Designing a nanobody against an Immunity protein 52 domain

How does a binder grip a surface where acidic side chains lie among aromatic rings and exposed backbone? Greasy groups gain from being buried, while charged and polar groups give up water at a cost unless they find partners. That is the problem posed by this site on an Immunity protein 52 domain-containing protein from Burkholderiales. All structures and binding effects here are inferred by computation, and none has been measured.

Target sequence: MVAAFHPAVIEASPDGYFEKQVFDDKPGVGWMLYLPKIITQQQVPEAHALIPVPEAGKRQTGTIIVSVTDAPFSVDNPEHVAIANRIEIRLVDQDLLPAYVDI

Starting nanobody: QVKLQESGGGLVQPGESLTLSCAVSVRDAKVLQMGWYRQAPGKQREMVASIKSSGKINYLDSVKGRFTVSRDNTKNTVKLQMNSLKPEDTAIYYCNAVVQDGILRIVYWGQGTQVTVSS

Co-folded model of the target and the binder:
């Protein structure tokens, strides 16, 4: 999906997560969030995975942040929501999460 | 394809009113939030008003009581009623939509419409 289009920011989340994300003026992580930034595990230790885009062997231009990797993300799982929320807060703390106004 | 079409900008005198309208064309997607942002010359773009499909509304503090945002969820149209306009409201006004297409959530922008309040 991400490789076929290059929009600035893409979130992959169930629509029910929209009302549970931390910041009303910024995208959420939910299950996955693509940002056109190089992001390291040290910057976002709460993420279960960080996937470089494009993948290995090429110059990275973006990162897919993955909240949970052991199951599909569920808005009804409070642990999944908590992980996604913590990542959103960390991204703001690291000045990595753009507001909608800046996308 | 998602398309945003704005209308209603123009030149007015202080104290007059304008209504901005934006139609968001989607096929098999939900429009979770629509809103209006503005950018005056030499300033950063700022949120003016937003409205979620749930009905939750946010306003820029300086426009509260003067501006009213509303949406028609069946037509995916957002309107901004701007009363008691002031020269400092002069800006390009942009429509914005947060669209849910399956599991994907993507933000779209209109091309903008000029609002000028002469002094």
């Amino acid at each position: 999906m991400v490789a076929a289009f290059h929009p600035a920011v893409i979130e992959a989340s169930p629509d029910g997560y929209f009302e549970k994300q931390v910041f009303d003026d910024k995208p959420g992580v939910g299950w996955m969030l693509y940002l056109p930034k190089i992001i390291t595990q040290q910057q976002v230790p709460e993420a279960h995975a960080l996937i470089p885009v494009p993948e290995a062997g090429k110059r990275q231009t973006g990162t897919i942040i993955v909240s949970v990797t052991d199951a599909p993300f569920s808005v009804d799982n409070p642990e999944h929501v908590a992980i996604a929320n913590r990542i959103e807060i960390r991204l703001v703390d690291q000045d990595l999460l753009p507001a909608y106004v800046d996308i | 394809q998602v398309k945003l079409q704005e209308s209603g900008g123009g030149l007015v005198q202080p104290g007059e009113s304008l209504t901005l309208s934006c139609a968001v064309s989607v096929r098999d997607a939900k429009v979770l939030q629509m809103g209006w942002y503005r950018q005056a010359p030499g300033k950063q773009r700022e949120m003016v008003a937003s409205i979620k499909s749930s009905g939750k509304i946010n306003y820029l503090d300086s426009v509260k009581g003067r501006f009213t945002v509303s949406r028609d969820n069946t037509k995916n149209t957002v309107k901004l009623q701007m009363n008691s306009l002031k020269p400092e409201d002069t800006a390009i006004y942009y429509c914005n939509a947060v669209v849910q297409d399956g599991i994907l959530r993507i933000v779209y922008w209109g091309q903008g419409t000029q609002v000028t309040v002469s002094s």

Numbering runs sequentially along each chain, without an antibody scheme. Mutations are always in the binder, and target residues are marked as such. Each step is compared with the baseline, the best design so far.

At the start, the binding loops CDR1 and CDR2 meet target D15, F18 and D24. CDR3 runs along target E11 to S13 and reaches target Y100, while the framework covers target V101.

Problem: What does Q33R/N58K do in CDR1 and CDR2?

Solution: It is predicted to boost binding and becomes the baseline. R33 keeps the glutamine's contact with target F18 and also reaches target Y100. N58 only grazed target D24, whereas K58 forms a salt bridge with it. Long, positive side chains plausibly suit this mix of rings and acid, though the credit cannot be divided.

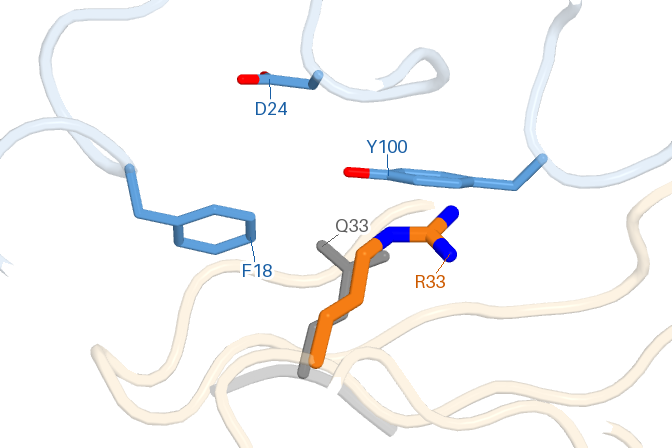
Q33R near target F18, D24 and Y100, with the old side chain gray, the new one orange and target residues blue. Here and below, any dashes link polar atoms that lie close in one sampled model; the text goes by what most predictions agree on, which may be fewer bonds.

Problem: How does K58H/Q100N, in CDR2 and CDR3, compare?

Solution: It is far inferior by the score. K58 paired with target D24, and Q100 hydrogen-bonded to the backbone of target S13 while touching target D15. The mutant cannot be placed reliably, so we can only suspect that the shorter replacements fall short of these partners.

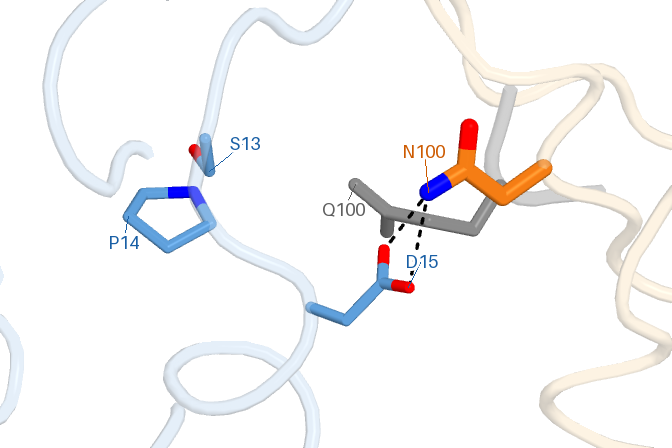
Q100N near target S13, P14 and D15.

Problem: What follows from Q100E/I103K in CDR3?

Solution: The pair is predicted to diminish binding greatly, leaving no dependable model of the complex. Glutamate lacks the glutamine's hydrogen-bond donor and may repel target D15. Lysine puts a charge where I103 rested against target A12 and S13. Either could be responsible.

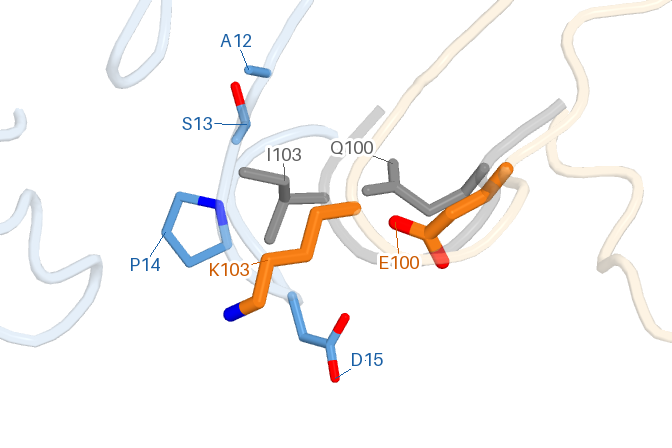
I103K/Q100E near target A12, S13, P14 and D15.

Problem: What happens with K58L alone?

Solution: Predicted binding is about unchanged, and the baseline stays. Leucine loses the salt bridge and merely brushes target D24, while binder S54 gains a hydrogen bond to target E19. The bridge from position 58 seems dispensable, or else the new bond offsets its loss.

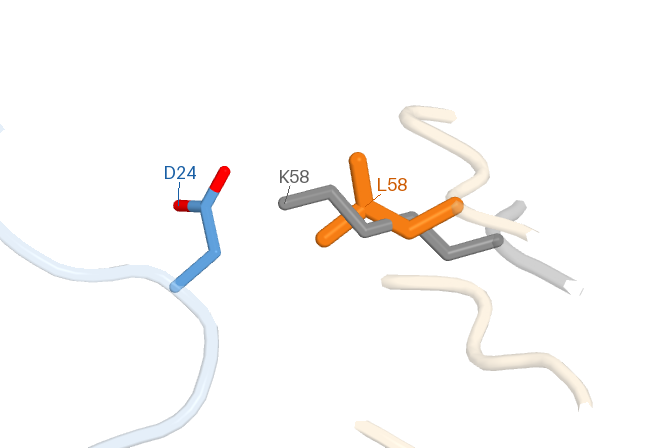
K58L near target D24.

Problem: Where does L32F/L104W, in CDR1 and CDR3, leave the design?

Solution: It is much inferior by the score. The leucines lay against target F18 and A12, respectively. Larger rings might crowd either spot, but with no trustworthy placement of the mutant, that remains a guess.

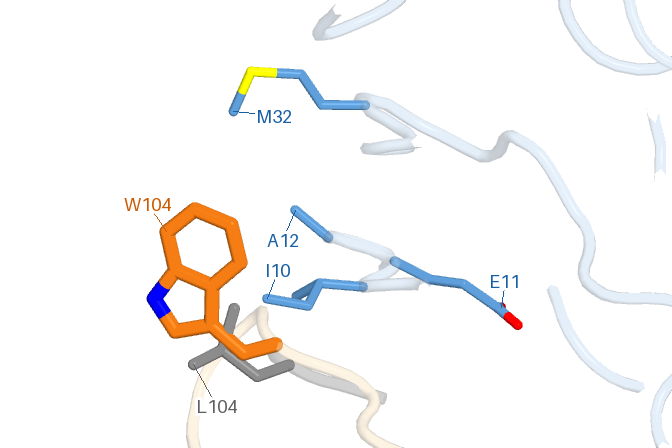
L104W near target I10, E11, A12 and M32.

Problem: What is the effect of R33D/K58M?

Solution: It is predicted to diminish binding sharply. D33 still touches target F18 but loses target Y100, and M58 gives up target D24. Binder K52 also loses target F18 and its salt bridges to target E19 and D24. Since removing the charge at 58 was tolerated earlier, suspicion falls on the aspartate introduced near an acidic patch.

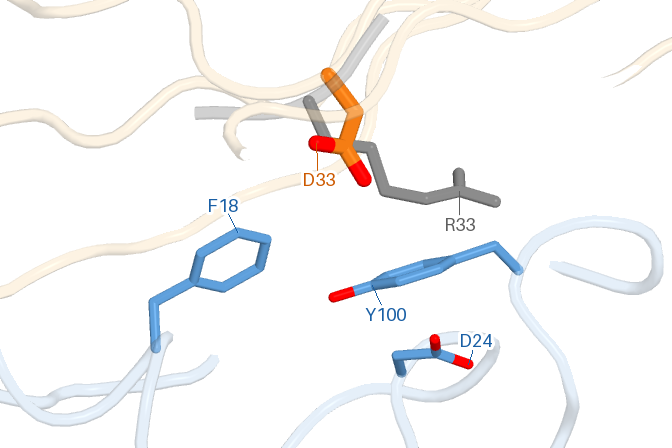
R33D near target F18, D24 and Y100.

Problem: How does K30Y/I103G fare in CDR1 and CDR3?

Solution: By the score it is far inferior, and its position on the target is uncertain. Tyrosine cannot reproduce the salt bridge from K30 to target D15. Glycine removes the side chain that met target A12 and S13, and may loosen the backbone that bonded to the latter.

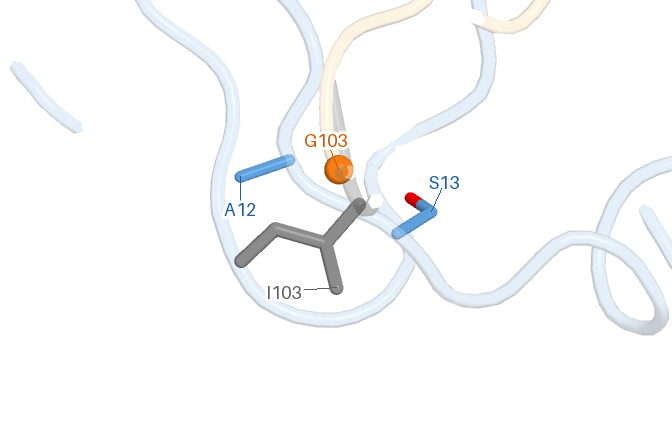
I103G near target A12 and S13.

Problem: What does L104D do by itself?

Solution: This single mutation is predicted to diminish binding severely. Leucine covered the methyl group of target A12, and the aspartate variant yields no reliable complex. A carboxylate is probably costly to bury on this nonpolar spot, especially with target E11 nearby.

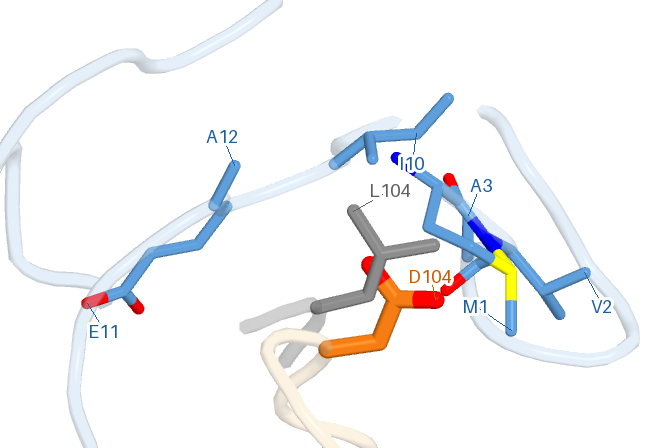
L104D near target I10, E11 and A12.

Problem: What comes of L32I/G102R, in CDR1 and CDR3?

Solution: It is inferior by the score. I32 retains the contact with target F18, and R102, like the glycine, only skims target S13. Binder Q100 loses touch with target D15. The arginine gains no partner and may disturb the loop, though the isoleucine could also contribute.

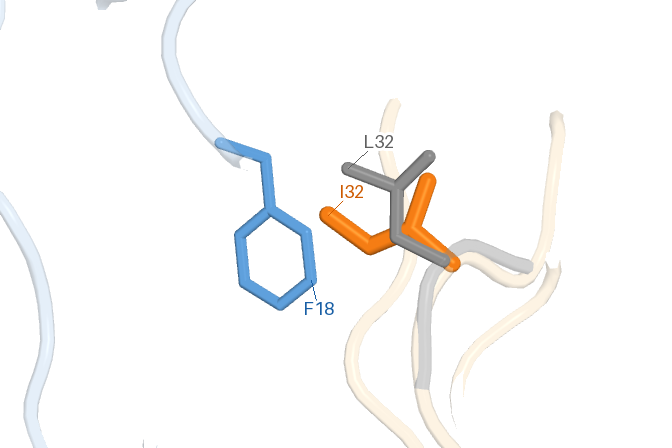
L32I near target F18.

Problem: How does CDR3 respond to V98P/L104I?

Solution: The change is predicted to diminish binding greatly. P98 keeps target Y100 and adds target F18, and I104 still meets target A12, but binder R105 loses its hydrogen bond to the backbone of target P14. These contacts hardly explain so large a drop; altered loop geometry is one possibility.

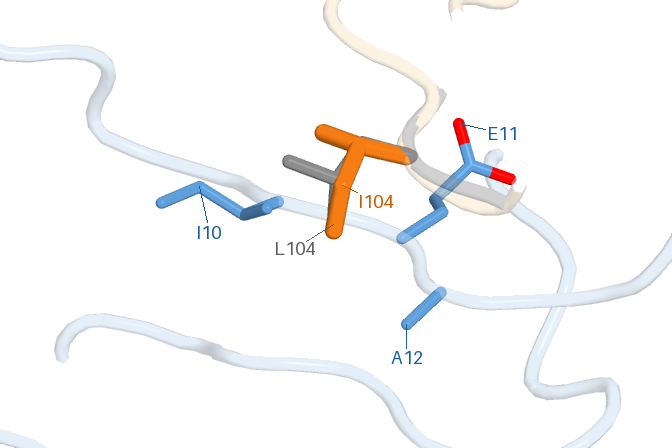
L104I near target I10, E11 and A12.

Problem: What about L32G/K52Q, in CDR1 and CDR2?

Solution: The result is far inferior by the score. Glycine loses the leucine's hold on target F18. Q52 still touches that ring but lacks the lysine's salt bridges to target E19 and D24, and binder R105 lets go of target P14. Lost nonpolar contact and lost charge pairing may both matter.

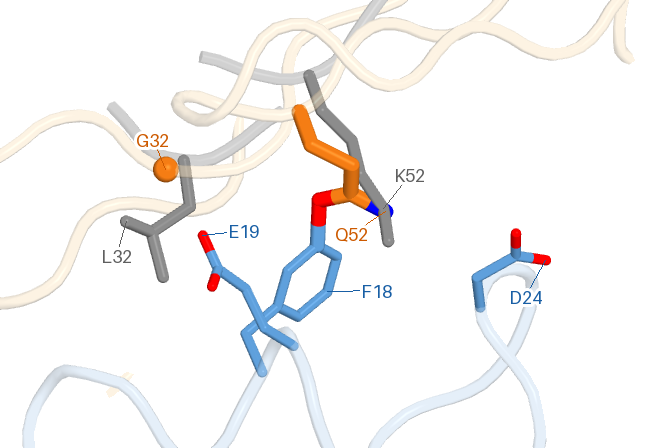
K52Q/L32G near target F18, E19 and D24.

Problem: What does K52R/V107L do in CDR2 and CDR3?

Solution: It is predicted to boost binding and is carried into the baseline. R52 keeps the lysine's contacts with target F18, E19 and D24 and adds a hydrogen bond to the backbone of target D24, as does binder R33. L107 keeps target Y100 and extends to target I103, while binder V98 regains target F18. Arginine's extra donors and leucine's longer reach could each help.

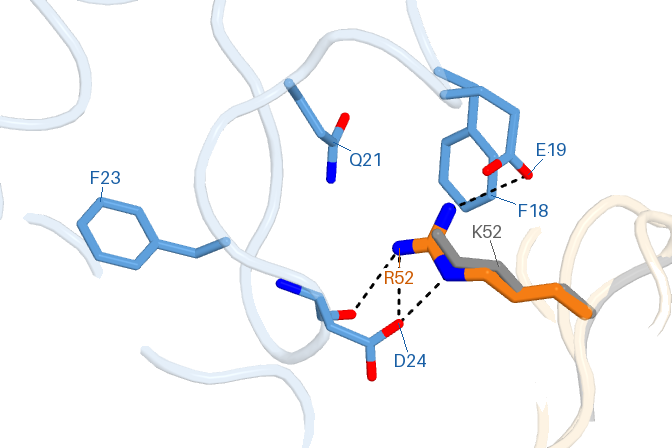
K52R near target F18, E19 and D24.

Problem: How does I106Q in CDR3 compare?

Solution: It is superior by the score and joins the baseline. Isoleucine scarcely reached target I10, whereas glutamine lies against it. The longer side chain may supply that contact with its methylene groups while leaving its amide in water.

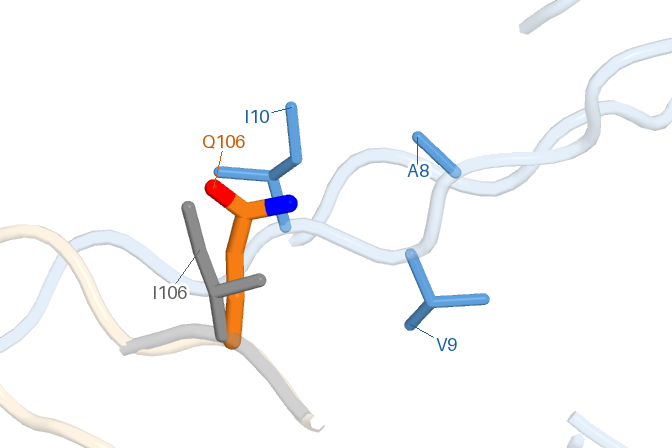
I106Q near target A8, V9 and I10.

Problem: What follows from R52Q/Q100Y?

Solution: The pair is predicted to diminish binding steeply. Q52 keeps only target F18, losing the bonds to target E19 and D24. The binder's new tyrosine trades the backbone bond with target S13 for one with target D15 and touches target P14. Elsewhere, K58 replaces R33 in bridging to target D24, L104 gains target I10, and V98 loses target F18. Both designs with Q52 fare poorly, suggesting that charge matters here, although neither isolates it.

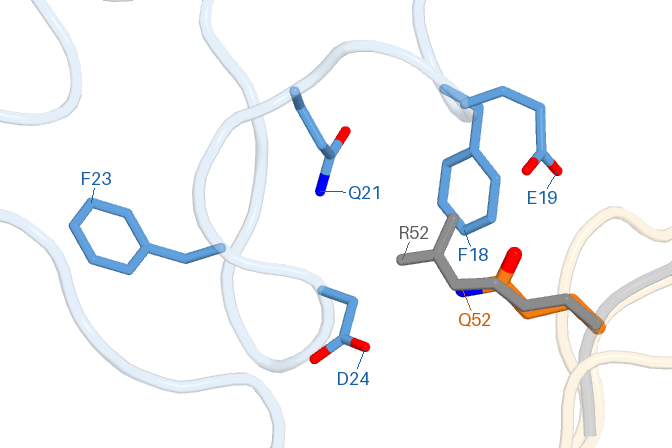
R52Q near target F18, E19 and D24.

Problem: What happens with I103M in CDR3?

Solution: It is about level by the score, so the baseline keeps isoleucine. Methionine preserves the backbone hydrogen bond with target S13 and adds contact with target S13, P14 and W31. Binder W109, however, loses its bond to the backbone of target I103. The gains and the loss may cancel.

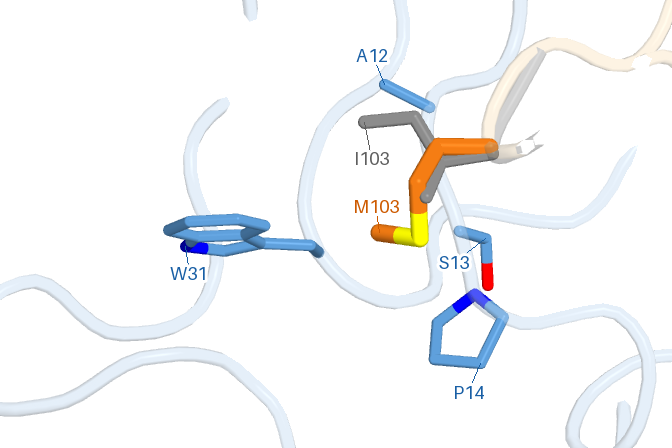
I103M near target S13, P14 and W31.

Problem: What is the effect of L107F in CDR3?

Solution: It is predicted to diminish binding greatly. Phenylalanine keeps target Y100 but loses target I103. At target D24, binder R33 loses its salt bridge and R52 its backbone bond, although K58 gains a bridge. The rigid ring may fit poorly where leucine sat, shifting the wider interface.

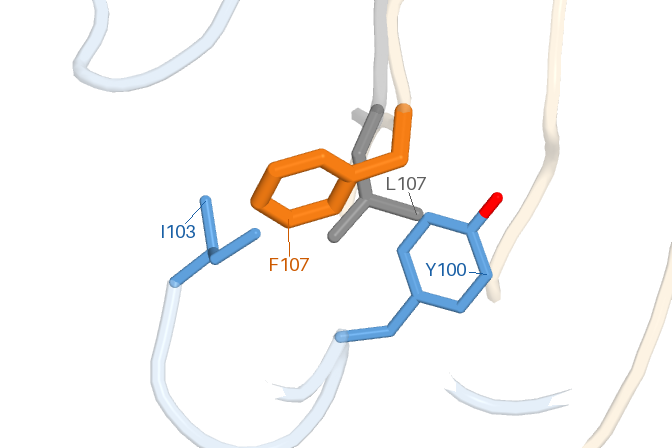
L107F near target Y100 and I103.

Problem: How does L32I/R105I fare in CDR1 and CDR3?

Solution: It is inferior by the score and is not kept. I32 still meets target F18. I105 keeps contact and backbone pairing with target E11, but loses the arginine's salt bridge to it, the hydrogen bond to target P14 and the contact with target F18. Binder R52 loses its backbone bond to target D24, and Q100 and L104 slip from target D15 and A12. Arginine's many roles make its loss a plausible cause, but L32I is never tested alone.

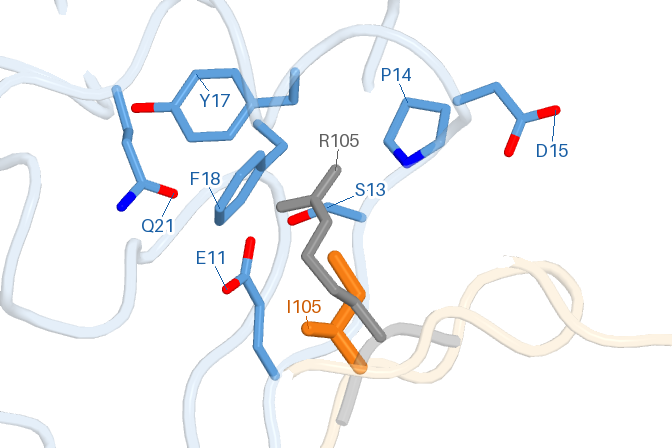
R105I near target E11, P14 and F18.

The best design overall carries Q33R/K52R/N58K/I106Q/V107L. It is far superior to the start by the score, and its interface is predicted with confidence.

Final nanobody: QVKLQESGGGLVQPGESLTLSCAVSVRDAKVLRMGWYRQAPGKQREMVASIRSSGKIKYLDSVKGRFTVSRDNTKNTVKLQMNSLKPEDTAIYYCNAVVQDGILRQLYWGQGTQVTVSS

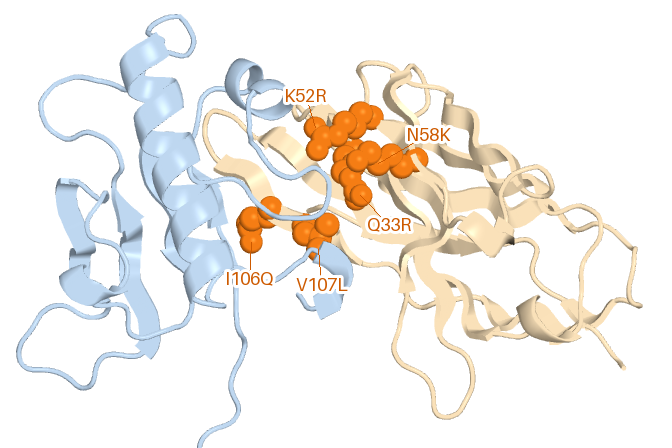
The final complex, with the target pale blue, the binder pale orange and side chains that differ from the start as orange spheres.

What, then, does this target want? The predictions favor positive side chains facing its acids: R33 and R52 at target D24, R52 also at target E19, K30 at target D15 and R105 at target E11. Position 58 is more forgiving and accepts leucine.

They also favor moderately sized nonpolar side chains, with L32 and V98 at target F18, L104 at target A12, and L107 between target Y100 and I103. Framework Y37, R45 and W109 cover target V101 and are never varied. In CDR3, positions 103 and 105 pair with the target backbone, and 103 takes isoleucine or methionine. Glutamine is preferred at 106, beside target I10, and retained at 100, where it bonds to target S13.

The clearest things to avoid, by these predictions, are aspartate at 104 and phenylalanine at 107. Paired mutations argue less directly against acids at 33 or 100, loss of charge at 52 or 105, larger rings at 32 or 104, glycine at 32 or 103, and proline at 98.